# Fitting a minibinder to a DUF6968 protein

The starting design was a helical minibinder of 63 residues, set against a DUF6968 domain-containing protein from Undibacterium, or possibly one domain of it.

Target sequence: MQAVIASSSWNAIAKDGDTFSMQLEIGLPYQVQGAEFEEWACPVSLTPLFGRLADIHGSDAVQALALAMGLARNLLQQFLQDGGRLLADDGSELTIDAILPCVADH

Starting binder: SPKYETEEELLEELRKFLTEEELRDIRENPDISSSELYKIAKKKGIEGDDAAMFIYLVIELLR

This is the structural model for those sequences.
């Protein structure tokens, strides 16, 4: 991923006990060229859970970014639901809200 | 095991969004862009986080 604007990493334990380092990267949102309507895309990767880069689309830069972060949050929630664990450096368990907090209420 | 690591896992998740015919049509167009996938999501009423997941799953499937 080029133009990484944010990244985080954590220690992770899969349900089988395998331990590894997990990294989230968010790239700079960009406007899709040649689109009929205004369309933006935001690169996101979450390795090694998914080692492939995805570009998440939205109607503007903010929406594309928010949806990319939402995808990352969803994938992490699935990892936890499958029996995975995420740890801080001190060994304490992390929640999704500790990693990707949502501070805006409606 | 981590989700979405095998083609079968990706297909199972994609069936939440697509009929088998639609899935076949997408697989026959492996050069489909993220922009085109976004348009498909909008036409089907797939919005927000579901649209993001849909695009991601198709891209992973077609790699």

On binder helix 4, Ala52, Met53 and Tyr56 covered a largely hydrophobic target surface that included Phe50, Ile56, Leu67, Leu71 and Leu75. On binder helix 3, Ser34 and Tyr38 rested against target His57, and Ser35 hydrogen-bonded to target Glu39.

All structures and binding changes here were computed, and none was measured. Each trial edited the parent sequence, meaning the best binder up to that point.

## Helix 1 and helix 4

In silico, the p.Leu10Asp variant's affinity declined relative to the parent sequence. Leu10, in helix 1, had no steady hold on the target, yet with aspartate the complex could not be placed reliably. A charge here may have disturbed the binder's own hydrophobic packing.

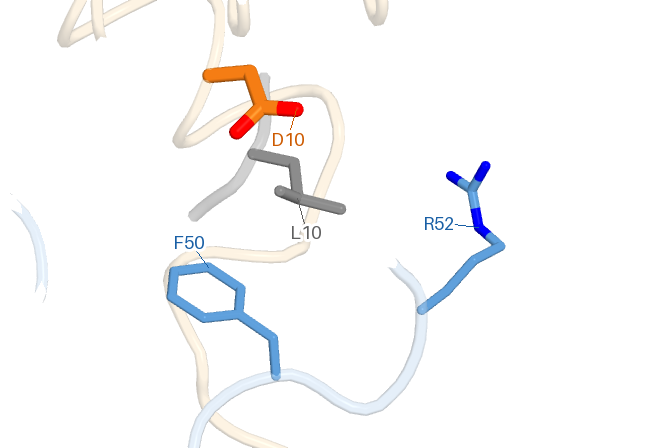
The p.Leu10Asp edit with target Phe50 and Arg52, showing the old side chain in gray, the new one in orange and target residues in blue. Here and below, any dashes link polar atoms that lie close in one sampled model; the discussion ignores those that don't recur across predictions.

Following p.Ile59Gln, the target was predicted to be bound better, and the edit was carried forward. Ile59, in helix 4, had only grazed target Leu53 and Asp55, and glutamine only grazed target Ala54. These contacts explained little, though a polar amide may suit the edge of a target loop better than a poorly buried hydrocarbon.

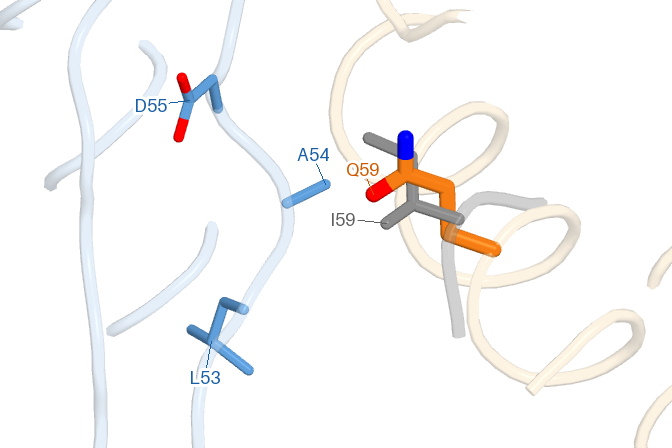
The p.Ile59Gln edit with target Leu53, Ala54 and Asp55.

The variant carrying p.Ala51Tyr and p.Ile55Val was predicted to be affinity-enhancing and became the parent sequence. Ala51 had made no lasting contact, whereas tyrosine lay against target Ile56, His57 and Leu67 and hydrogen-bonded to the His57 backbone. Binder residue 55 went from brushing target Asp55 to packing against target Ile56. Some contacts elsewhere were exchanged, but better coverage of this target strand plausibly drove the gain, with neither edit tested alone.

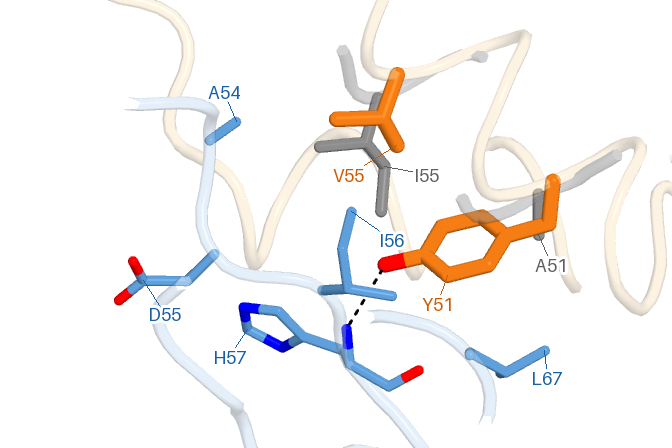
The p.Ala51Tyr and p.Ile55Val edits with target Ala54, Asp55, Ile56, His57 and Leu67.

The computed affinity of the p.Leu62Asn variant was on par with the parent sequence, which was retained. Neither side chain at this end of helix 4 engaged the target, consistent with a position that tolerated a polar residue.

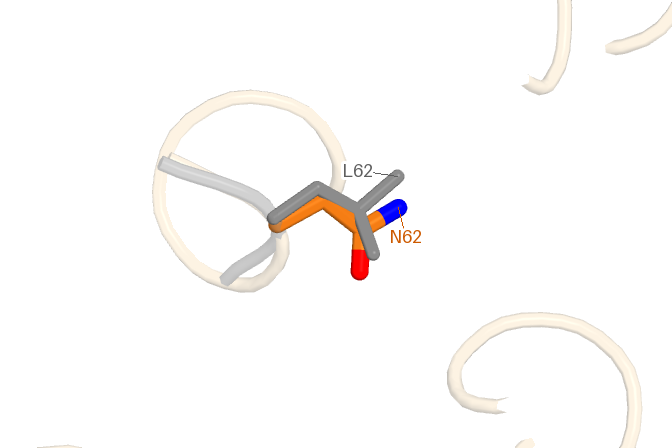
The p.Leu62Asn edit, with no target residue near enough to draw.

## Helix 4 and its neighbors

With p.Tyr51Arg and p.Ala52Ser, the target was expected to be bound far worse. Arginine kept none of the tyrosine's contacts. Ser52 hydrogen-bonded to the backbone of target Leu67, but the binder shifted and its Tyr38 left target Glu39 and His57. Losing the ring and putting a hydroxyl among leucines could both have contributed.

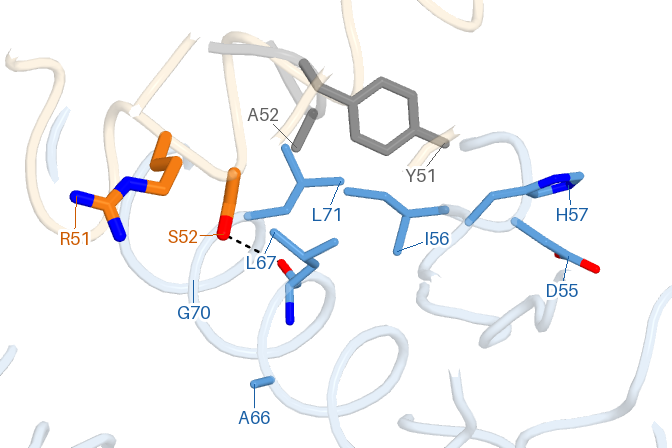
The p.Ala52Ser and p.Tyr51Arg edits with target residues including Ile56, His57, Leu67 and Leu71.

The pair p.Gly48Phe and p.Tyr56Trp was modelled as strongly affinity-lowering. Binder residue 48, in the loop before helix 4, traded a light touch on target Leu67 for packing against target Gln63. Trp56 kept the tyrosine's contacts with target Leu71 and Leu75 but lost Phe50 and Leu53. The larger ring may have fitted poorly, or the loop may have needed glycine's flexibility.

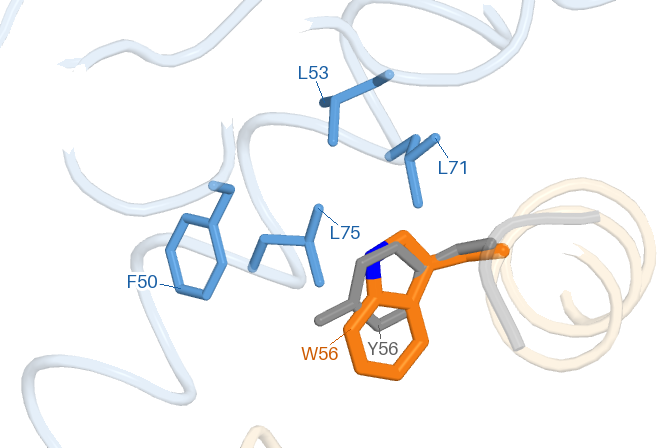
The p.Tyr56Trp edit with target Phe50, Leu53, Leu71 and Leu75.

In silico, affinity fell sharply with p.Pro2Arg and p.Tyr51Phe, and no dependable pose emerged. Pro2, in the binder's N-terminal loop, had rested on target Leu49 and Phe50, a surface ill suited to a charge. Phenylalanine lacked the hydroxyl with which Tyr51 could bond to the target His57 backbone. Either loss might have been responsible.

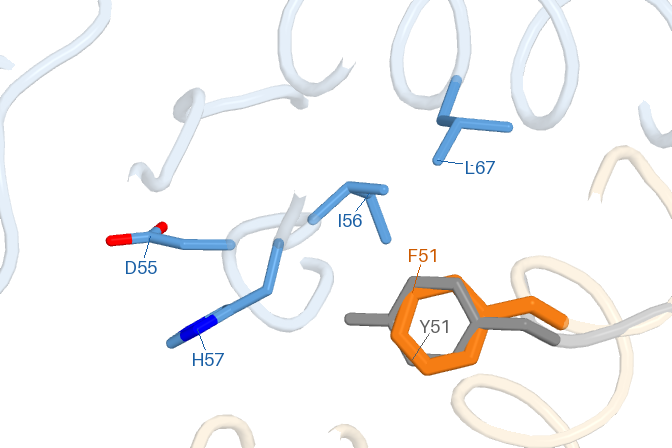
The p.Tyr51Phe edit with target Asp55, Ile56, His57 and Leu67.

Following p.Ser1Thr and p.Asp49Trp, predicted binding was far worse. Thr1 newly brushed target Asp18 and Leu49. Trp49 lay against target Ala66, Leu67 and Gly70, a helix the aspartate had scarcely reached. The added contacts did not explain the decline, although aspartate often stabilizes the start of a helix, where this one sat.

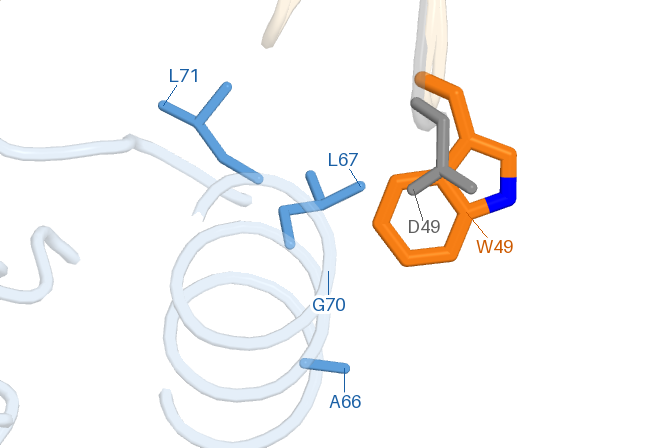
The p.Asp49Trp edit with target Ala66, Leu67, Gly70 and Leu71.

The variant with p.Tyr38Phe and p.Tyr56Val was predicted to be affinity-lowering. Phe38 preserved the packing against target Glu39, His57 and Gly58. Val56 reached only target Leu71, giving up Phe50, Leu53 and Leu75. The short valine therefore seemed the likelier cause, though the pairing left that unproven.

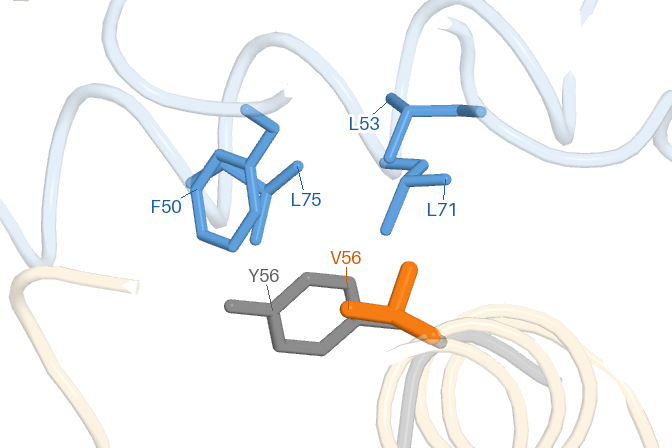
The p.Tyr56Val edit with target Phe50, Leu53, Leu71 and Leu75.

## The binder's loops

Computed affinity improved with p.Thr19Ser and p.Leu62Asn, and both edits entered the parent sequence. Neither position contacted the target steadily, before or after. Elsewhere, binder Tyr4 settled against target Leu49, Gln78 and Phe79, while binder Ala52 and Gln59 lost some contacts. Since p.Leu62Asn alone had been neutral, the loop edit at position 19 apparently mattered, by itself or in combination, through an indirect route the contacts did not reveal.

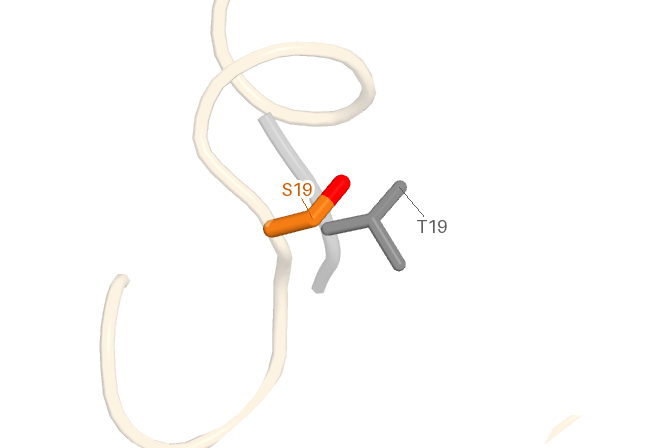
The p.Thr19Ser edit, with no target residue near enough to draw.

After p.Tyr4His, the target was expected to be bound worse. Tyr4 had packed against target Leu49, Phe50, Gln78 and Phe79 and hydrogen-bonded to target Asp82. Histidine held none of these, and binder Glu5 lost its hydrogen bond to target Gln78. The smaller, more polar ring probably could not both cover the hydrophobic patch and reach the aspartate.

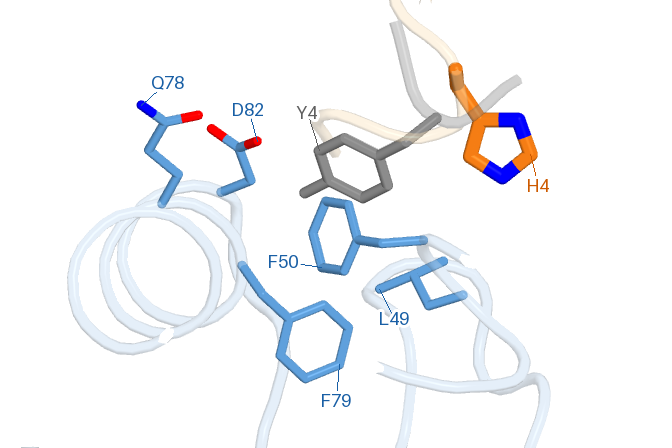
The p.Tyr4His edit with target Leu49, Phe50, Gln78, Phe79 and Asp82.

The combination of p.Tyr4Ile and p.Ala52Val was modelled as affinity-lowering. Ile4 merely skimmed target Gln78, suggesting that hydrophobicity alone could not replace tyrosine. Val52 added target Leu67 and Leu71 to the alanine's contact with Ile56, but binder Tyr56 came off Leu71, so one contact may simply have displaced another.

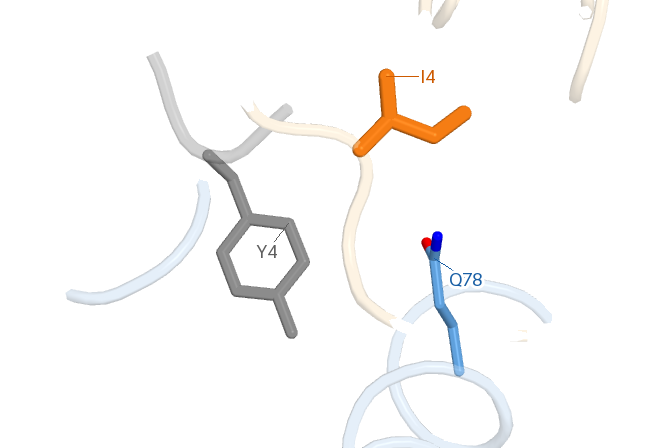
The p.Tyr4Ile edit with target Gln78, the old binder laid onto the new pose.

## Helices 3 and 4 and the N-terminal loop

In silico, the p.Tyr56Gln variant's affinity dropped far below that of the parent sequence. Tyrosine had spanned target Phe50, Leu53, Leu71 and Leu75, and with glutamine no reliable pose was found. This single edit showed that the position mattered in its own right. Taken with the tryptophan and valine variants, it suggested that the hydrophobic patch favored a ring of tyrosine's size.

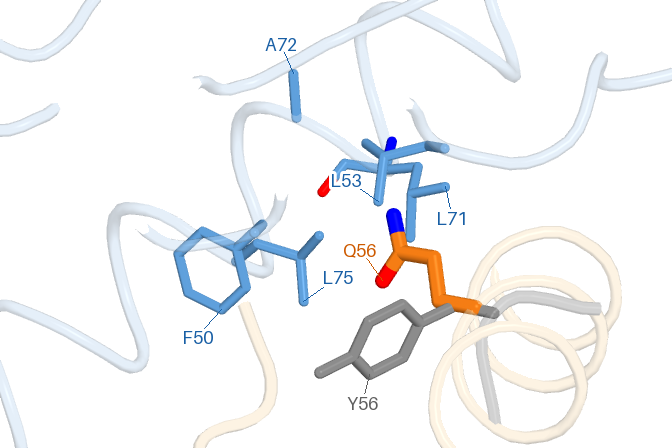
The p.Tyr56Gln variant laid onto the earlier design's pose, with target Phe50, Leu53, Leu71, Ala72 and Leu75.

Following p.Glu5Gln and p.Tyr38Glu, predicted binding was much weaker. Gln5 lost the hydrogen bond to target Gln78. Glu38 abandoned target Glu39, His57 and Gly58 and only brushed Ser59 and Gln63, perhaps repelled by Glu39. The binder shifted and its Tyr4 packing was disrupted, despite a new salt bridge from binder Lys3 to target Asp82.

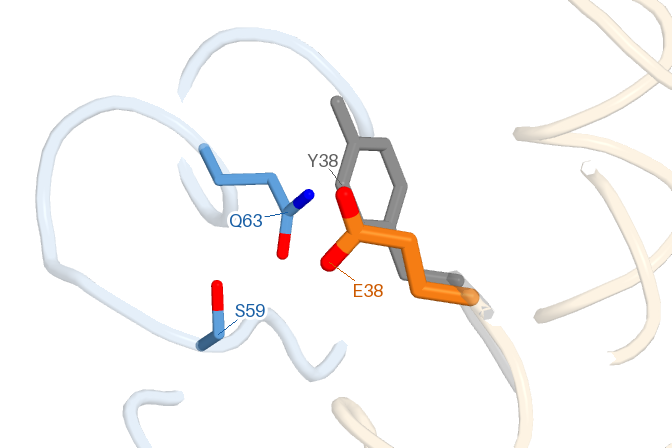
The p.Tyr38Glu edit with target Ser59 and Gln63, the old binder laid onto the new pose.

The variant bearing p.Ala52Leu and p.Met53Ser was predicted to be affinity-lowering. Leu52 extended beyond target Ile56 to Leu67, Gly70 and Leu71, while Ser53 lost methionine's light contact with target Leu71, Asn74 and Leu75. The pose moved, and binder Tyr4 again lost packing. Leucine may have wedged the partners out of register, though the serine could have shared the blame.

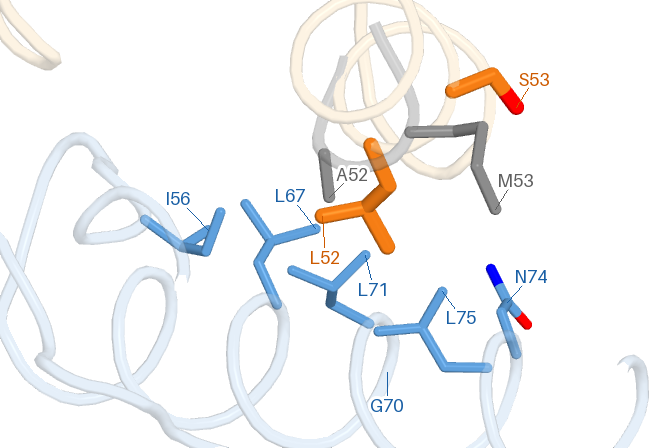
The p.Ala52Leu and p.Met53Ser edits with target Ile56, Leu67, Gly70, Leu71, Asn74 and Leu75.

Modelled affinity declined with p.Tyr4Phe and p.Ser35Arg. Ser35, in helix 3, had only approached the target lightly, whereas arginine lay against target Val32, Ala35 and His57 and hydrogen-bonded to the backbone of Gln33 and Gly34. However, Phe4 just grazed target Gln78, and binder Ser34 lost its packing on His57. Without a hydroxyl to bond to target Asp82, the ring may have lost its tether.

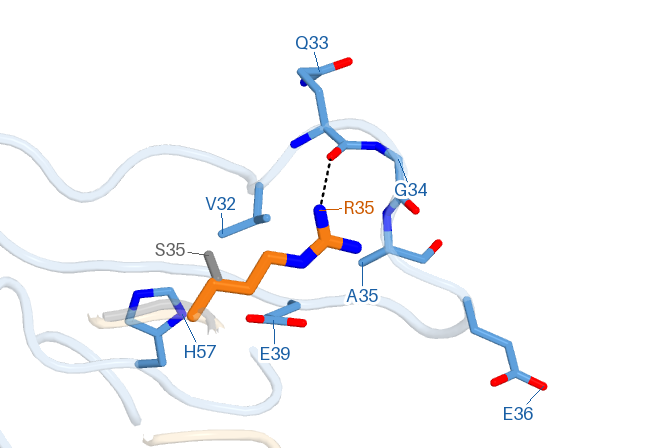
The p.Ser35Arg edit with target residues including Val32, Gln33, Gly34, Ala35 and His57.

## What the target asked of a binder

The best design carried p.Thr19Ser, p.Ala51Tyr, p.Ile55Val, p.Ile59Gln and p.Leu62Asn. It was predicted to bind far better than the start, with a confidently modelled interface.

Final binder: SPKYETEEELLEELRKFLSEEELRDIRENPDISSSELYKIAKKKGIEGDDYAMFVYLVQELNR

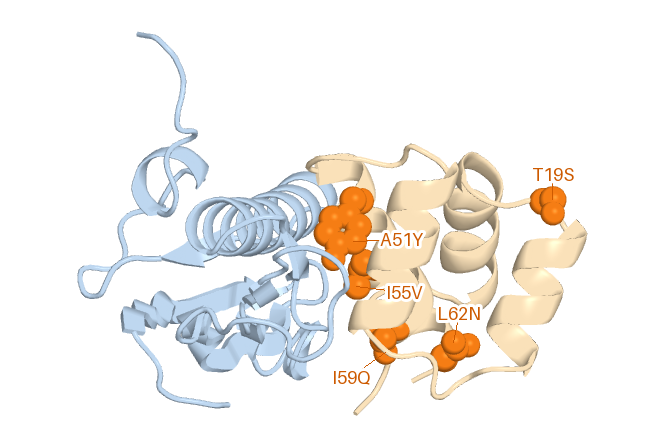
The final complex, with the target in pale blue, the binder in pale orange and side chains that differ from the start as orange spheres.

The predictions favored an interface built on binder tyrosines. Tyr56 filled the hydrophobic patch of target Phe50, Leu53, Leu71 and Leu75. Tyr4 and Tyr51 each combined ring packing with a hydrogen bond, to target Asp82 and the target His57 backbone respectively. Binder position 38 appeared to need an aromatic ring over target Glu39, His57 and Gly58. Single edits supported positions 4 and 56, while the case for 38 and 51 rested on paired edits.

Around these, the favored binder had compact Ala52 and Val55 against target Ile56, polar Gln59 at the rim, and Ser34 and Glu5 hydrogen-bonding to target His57 and Gln78. The predictions argued against replacing the tyrosines with charged, polar or shorter side chains, and against an acid at binder position 10. Added bulk at binder positions 35, 48, 49 and 52, always tried alongside another edit, made new contacts but never improved predicted binding.